Fitting a minibinder along the strands of a DUF4279 domain

A phenylalanine sits midway along an exposed strand of the DUF4279 domain-containing protein from Dyella, offering a binder both a greasy ring and a stretch of backbone to pair with. This protein is our target, and we start from a 65-residue minibinder. The structures here are all predictions, and every binding outcome is computed from them rather than measured.

Target: MEINVIANFPGEGAKFSNLGMLFKIESWSDRLGVSIELASNASASDIDQAIVGFVGALQSVLAEVPEGGELRVAVYYTPDEVAAFMVSLSMDAIRLLAETGLTLEVTGFPCLS

Starting binder: MRPRRYWLRLDVPRGRRLVTGALFIENFKEVLDISEVDNGDHVTINLIILTKDGKIIKIRIKIYF

Here is the predicted structure of the unmutated complex.
């Protein structure tokens, strides 16, 4: 099982330039948006830390969190008769999501082993 | 303070398979809204969740088959 955490924001990426020292940032000219890698090949416990760490950094460098942003937790799992995955959110992660208005997306992708 | 564990279990039948997503939300009070859309190659579940301190968070779950 592989887990990646990504932040996606619409619009131009210049406002995120101060985050480039901490995060890998990709701009998508055909979509007019920005993708920011928060964690790759993460453990389940790393998901919460990635969210809290990123949103904290975002609030420290931006006066206002851009609208339309989302955090994606991409879970690549091996399917069987019953396929299951779990995401846990701490009180800190929940508070930060509520304060910023960011949507948390959890996406499960089946992968053959 | 007492620990609260809330497992939001979402079972999605797809042919002869069940796919289960689970969310644990530490400060959970209730689900204000839940909607489900079957897109053919995945199911999308949209959640609006109320926390005990009155905050609202938006969660989207997608399960691909």
């Amino acid at each position: 099982m592989e887990i990646n955490v990504i932040a996606n924001f619409p619009g131009e990426g210049a406002k995120f330039s101060n985050l480039g020292m901490l995060f890998k940032i990709e701009s998508w000219s055909d979509r007019l948006g920005v993708s920011i890698e928060l964690a790759s090949n993460a453990s389940a416990s790393d998901i919460d830390q990635a969210i809290v760490g990123f949103v904290g950094a975002l609030q420290s460098v931006l006066a206002e969190v851009p609208e339309g942003g989302e955090l994606r937790v991409a879970v690549y799992y091996t399917p069987d008769e019953v396929a299951a995955f779990m995401v846990s959110l701490s009180m800190d992660a929940i508070r930060l999501l509520a304060e910023t208005g960011l949507t948390l997306e959890v996406t499960g992708f089946p992968c053959l082993s | 303070m007492r620990p609260r564990r809330y497992w939001l279990r979402l079972d999605v039948p797809r042919g002869r398979r069940l796919v289960t997503g689970a969310l644990f939300i530490e400060n959970f009070k209730e689900v204000l809204d839940i909607s489900e859309v079957d897109n053919g190659d995945h199911v999308t579940i949209n959640l609006i969740i109320l926390t005990k301190d009155g905050k609202i968070i938006k969660i989207r779950i997608k399960i691909y088959f």

That phenylalanine is the target's Phe85. The binder's second strand pairs with the target from Ala83 to Leu89, and its fifth strand pairs from Leu104 to Gly108. The binder's Ile25 and Ile57 lean against a target helix around Ile94. Each step mutates the binder and is compared with the best design so far.

We begin with G21M and A22F, which together bring a predicted gain in affinity. In the second strand, Gly21 only grazed the target's Phe85, while Met21 rests against both Phe85 and Val106. Phe22 keeps the alanine's backbone hydrogen bonds and its contact with the target's Met86. Filling the hydrophobic gap left by glycine is a plausible cause, though neither mutation is tested alone. Both are carried forward.

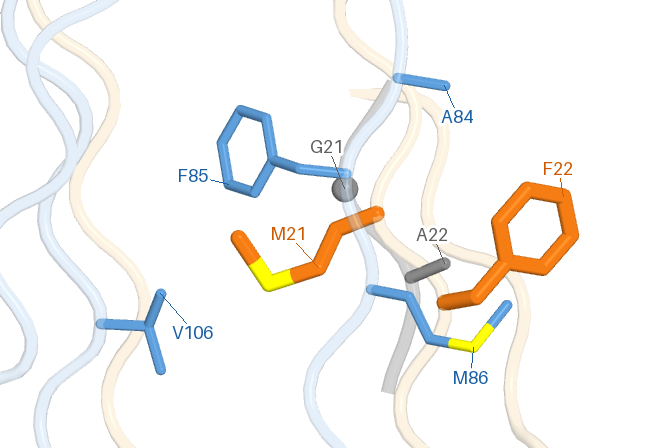
G21M and A22F beside the target's Phe85, Met86 and Val106, with old side chains gray, new ones orange and target residues blue. Only one of the repeated predictions is pictured each time, with dashes for its possible hydrogen bonds; a bond that most other predictions lack is treated as absent in the text.

Once R14E and L23F are introduced, the binder is predicted to be neither tighter nor weaker. Glu14, in the first strand, gives up the arginine's contact with the target's Pro79. Phe23 reaches the target's Val87 and Val106, where leucine only brushed Val87. The effects may cancel or may both be small, and neither mutation is kept.

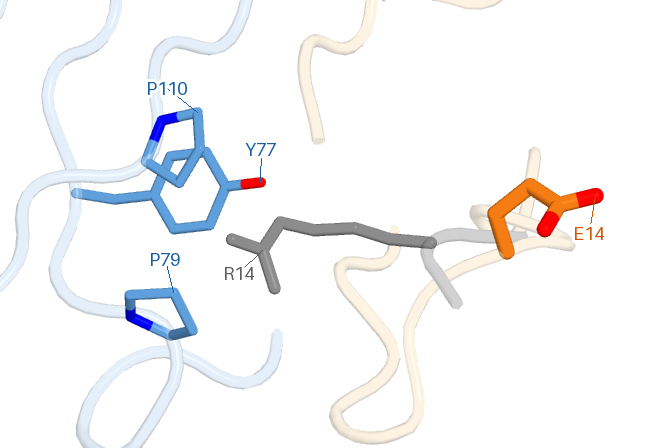
R14E near the target's Tyr77, Pro79 and Pro110.

With M21N and I57Y, the modelled complex is likely far looser. Polar Asn21 only skims the target's Phe85 and loses Val106. Tyr57 leaves the target's Ile94 and hydrogen-bonds to the backbone of Leu102 and Leu104, and the whole binder shifts. Either mutation could be disturbing a hydrophobic fit, and both are dropped.

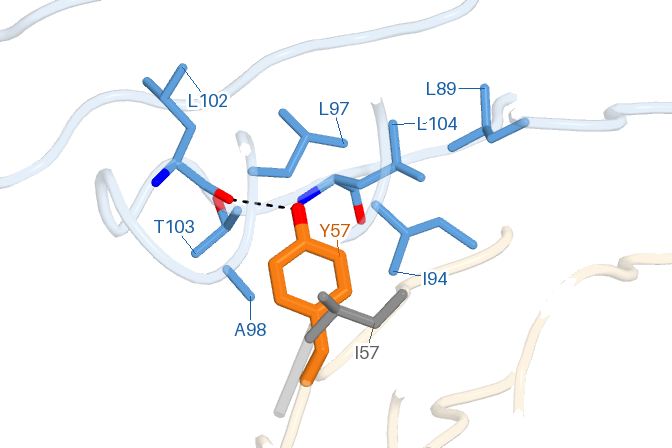
I57Y among the target's Ile94, Leu97, Ala98, Leu102 and Leu104.

V19T gives no predicted change in affinity. Val19 lay against the target's Tyr77 and Phe85. The similarly shaped threonine loses Phe85 but hydrogen-bonds to Tyr77, apparently an even trade. Valine stays.

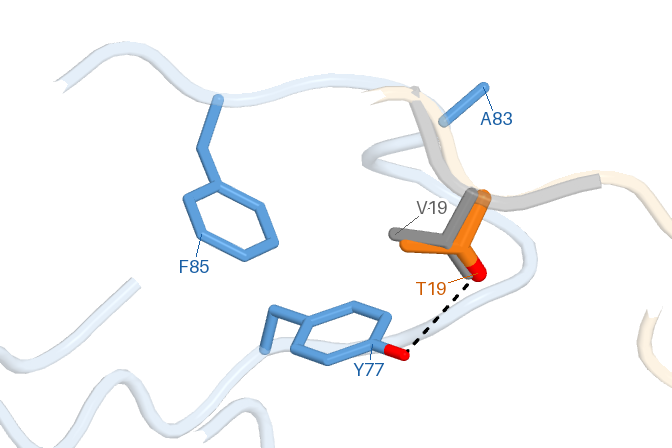
V19T with the target's Tyr77, Ala83 and Phe85.

F24Y leaves the binder about as tight as before in the prediction. Tyr24 keeps the backbone bonds to the target's Val87 and Leu89, still covers Ser88, and also touches Met86. The added hydroxyl finds no hydrogen-bond partner on the target, and Phe24 is retained.

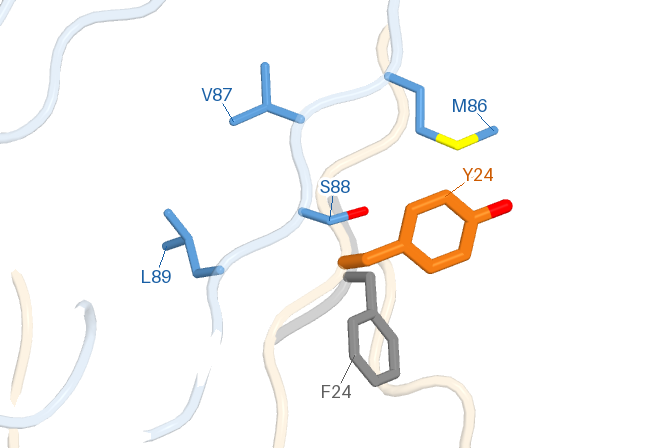
F24Y beside the target's strand from Met86 to Leu89.

The complex bearing I61L is predicted to be tighter. In the fifth strand, isoleucine and leucine both rest on the target's Val106, so the contacts don't explain the difference. Leu61 joins Met21 and Phe22 in the best design so far.

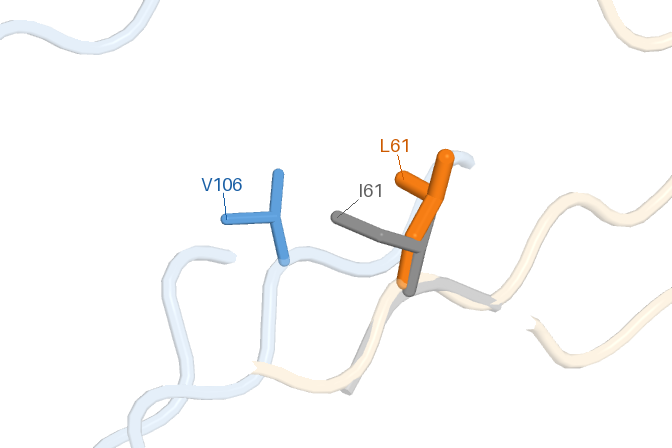
I61L next to the target's Val106.

Pairing I59K with K62Y brings a large predicted loss in affinity, and the model can no longer place the binder reliably. Ile59 sat just within reach of the target's Leu89 and Leu104, an unwelcoming spot for a charge. Lys62 formed a salt bridge with the target's Glu105, which tyrosine cannot do. Either could be responsible, and neither is kept.

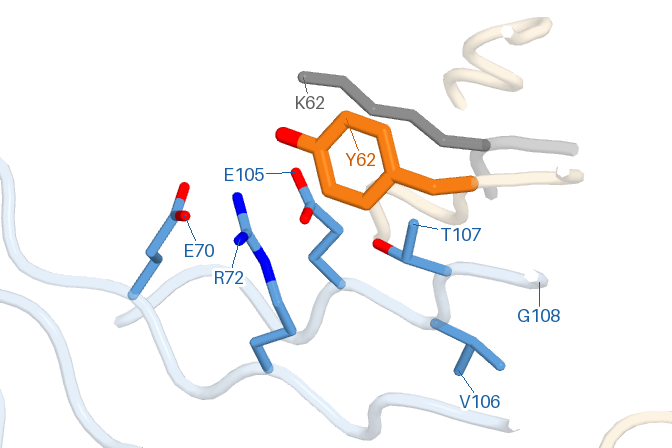
K62Y laid onto the earlier design's pose, near the target's Arg72, Glu105 and Thr107.

Once F24Y and I45K go in together, the binder is expected to be weaker. Tyr24 makes the same contacts as phenylalanine, and position 45, in the fourth strand, has no steady target contact with either side chain. Since F24Y was neutral before Leu61 arrived, suspicion falls on Lys45, which may unsettle the binder's own fold. The pair is discarded.

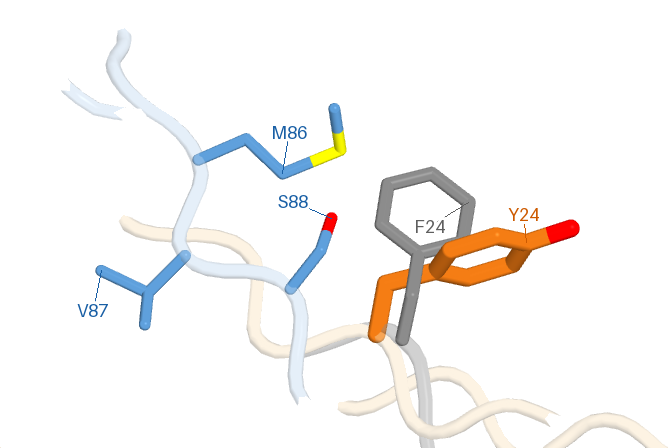
F24Y with the target's Met86, Val87 and Ser88.

With L61W, the modelled complex is likely no different from that of the best design so far. Tryptophan meets the target's Val106 just as leucine does. There seems to be room for a large ring but no reward for it, so Leu61 stays.

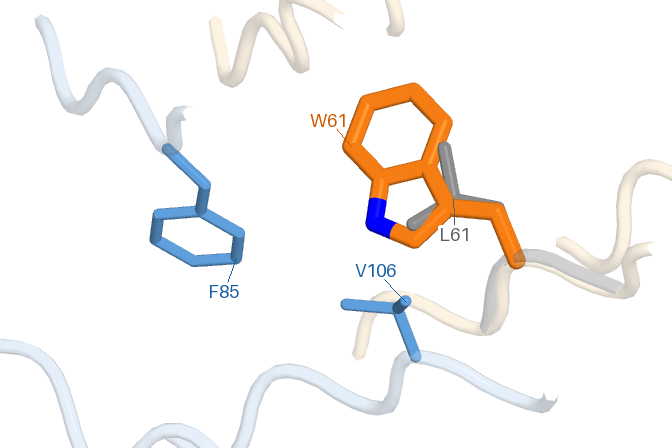
L61W near the target's Phe85 and Val106.

R17Q with F22D yields a predicted loss in affinity. Arg17 hovered near the target's Pro79 to Glu81, and Gln17 hydrogen-bonds to the backbone of Pro79. Asp22 keeps the strand pairing but puts a charge against the target's hydrophobic Met86. Aspartate also favors strands poorly, making it a reasonable but unproven suspect. Both are dropped.

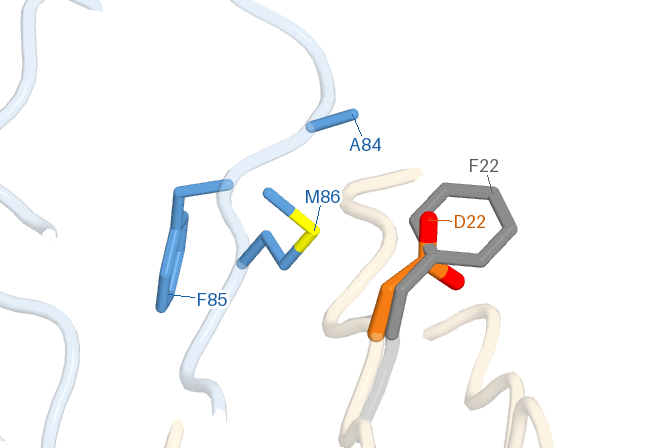
F22D beside the target's Ala84, Phe85 and Met86.

F24I on its own makes for a weaker predicted binder. Ile24 keeps the backbone bonds and still touches the target's Met86 and Ser88, though farther off the binder's Lys55 and Lys58 lose contacts. A flat ring may cover this stretch better than a branched side chain. Phe24 stays.

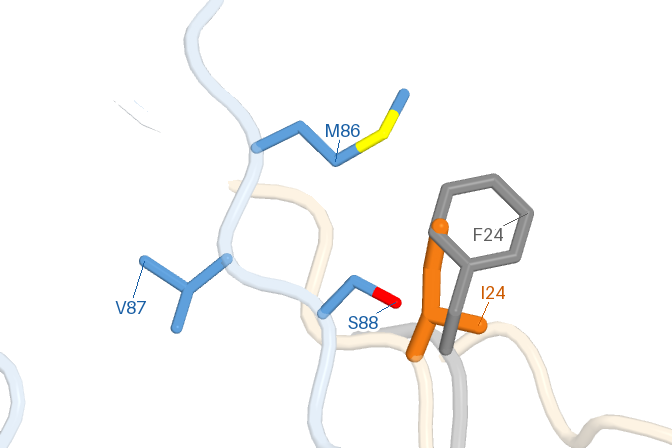
F24I against the target's Met86, Val87 and Ser88.

The complex carrying F24M and E26Y is predicted to be looser. Met24 holds the target's Ser88 but loses Met86. In the following loop, Tyr26 still touches the target's Ser90 and Met91 but lacks the glutamate's hydrogen bonds to the backbone of Leu89 and Met91. Both losses could matter, and neither mutation is adopted.

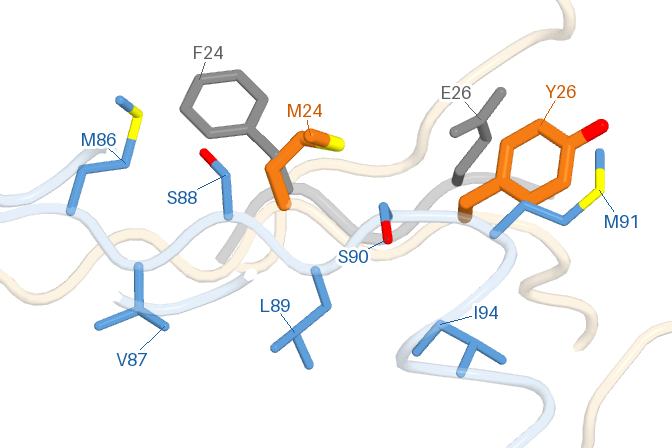
F24M and E26Y along the target's Met86 to Met91, with Ile94.

M21A and G40D produce a large predicted drop in affinity. Ala21 touches the target's Phe85 but falls short of Val106, and the binder's Glu26 loses its hydrogen bonds to the target's backbone. Loop position 40 has no steady target contact before or after. The result fits a need for a long hydrophobic side chain at 21, although replacing a loop glycine could also strain the binder. Both are set aside.

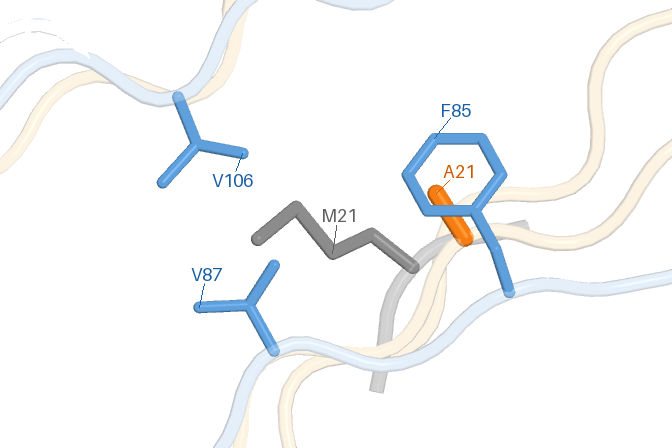
M21A with the target's Phe85, Val87 and Val106.

With Y64N in place, the binder is expected to be neither tighter nor weaker. Asn64 loses the ring's contacts with the target's Thr107 and Pro110, but keeps the backbone bonds to Tyr77 and Gly108 and adds a side-chain bond to Gly108. The binder's Lys62 also loses its salt bridge, along with its unfavorable closeness to the target's Arg72. Backbone pairing may matter more here than the ring. Tyr64 remains.

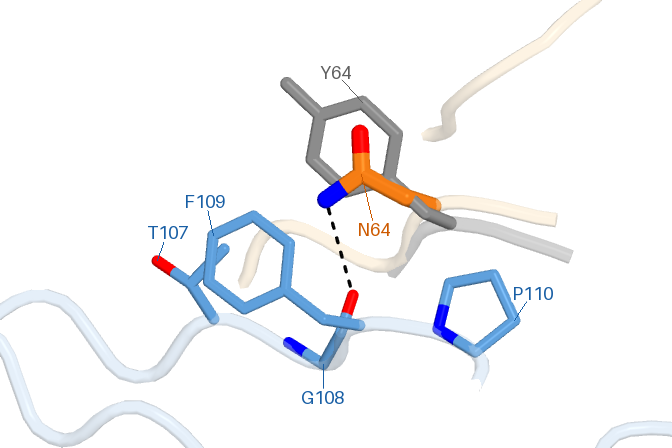
Y64N beside the target's Thr107, Gly108, Phe109 and Pro110.

For K58M with L61M, the modelled complex is much looser. Met58 keeps its pairing with the target's Leu104 but loses the lysine's hydrogen bond to the Gly101 backbone and its contact with Thr103. Met61 only grazes the target's Val106. Both changes plausibly weaken the fifth strand's hold, and both are dropped.

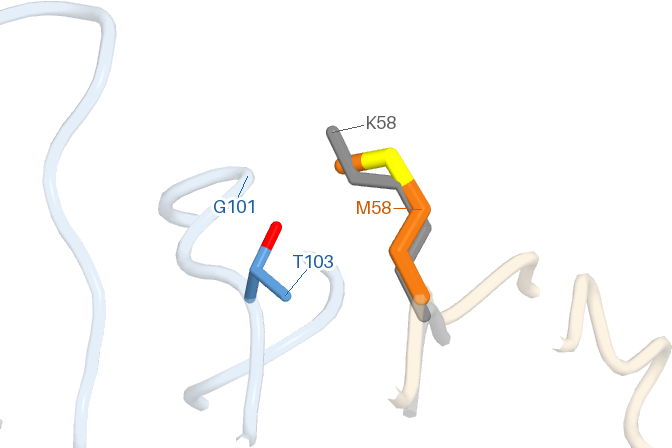
K58M near the target's Gly101 and Thr103.

D33S and F65K together bring a predicted loss in affinity. Position 33, in the third strand, has no steady target contact either way. The terminal Phe65 brushed the target's Tyr77 and Pro110, while lysine brushes only Pro110, and the binder's Tyr64 loses its backbone bond to Tyr77. Neither mutation is kept.

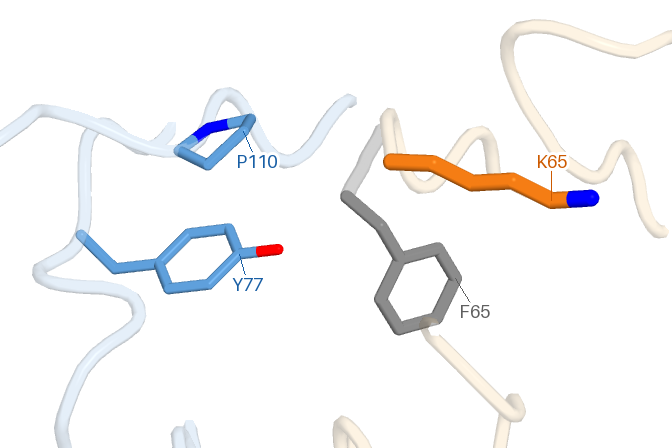
F65K near the target's Tyr77 and Pro110.

Once F24I and I63F are combined, the predicted binder is weaker. Ile24 again keeps the local contacts of phenylalanine. Phe63 touches the target's Phe85, as isoleucine did, and adds Gly108. F24I already costs something alone, so I63F may be harmless, but it offers no rescue. Both are discarded.

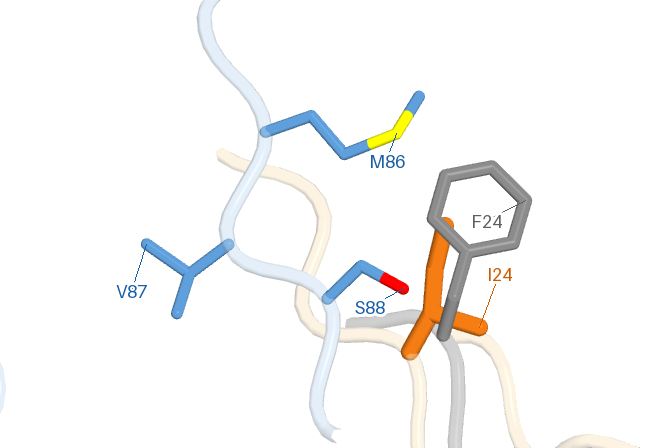
F24I alongside the target's Met86, Val87 and Ser88.

With F65K alone, the complex is predicted to be looser. Again lysine loses the light touch on the target's Tyr77, and the binder's Tyr64 loses its bond to that residue. This mutation could therefore account for the earlier loss with D33S. The phenylalanine may steady the end of the strand, and it stays.

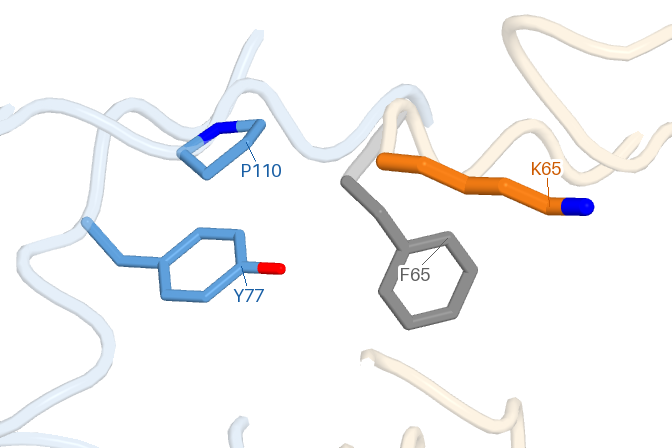
F65K with the target's Tyr77 and Pro110.

The best design overall carries G21M, A22F and I61L. It is predicted to bind far better than the starting design, with a confidently modelled interface.

Final binder: MRPRRYWLRLDVPRGRRLVTMFLFIENFKEVLDISEVDNGDHVTINLIILTKDGKIIKIRLKIYF

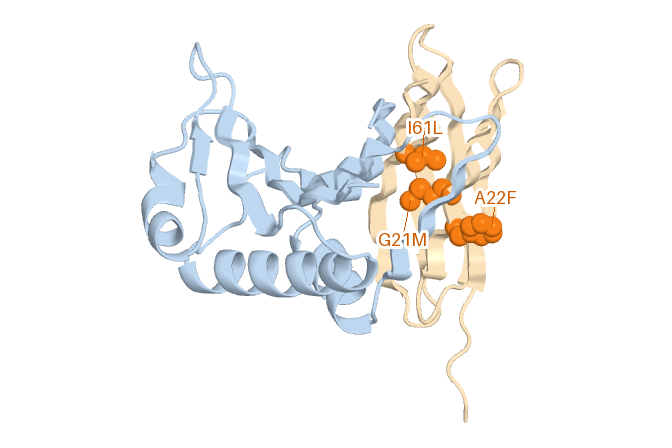
The final complex, with the target pale blue, the binder pale orange and the side chains that differ from the start as orange spheres.

The predictions favor a binder that pairs its backbone with both target strands and fills the space between them with hydrophobic side chains. That means a long nonpolar residue at binder position 21 to reach the target's Phe85 and Val106, and leucine or tryptophan at 61 against Val106. Aromatic rings suit 24, over the target's Met86 and Ser88, and the terminal position 65, while 19 and 64 tolerate smaller or similar-sized polar residues.

On the less certain evidence of paired mutations, the predictions also favor keeping the binder's Phe22 against Met86, Ile57 against the target helix, Ile59 nonpolar, and Glu26 and Lys58 bonded to the target's backbone. The binder's Arg60 and Lys62 complement the target's Glu70 and Glu105 in the final model. They argue against a small or polar residue at 21, isoleucine at 24 and lysine at 65, and suggest caution with new charges at 22, 45 or 59.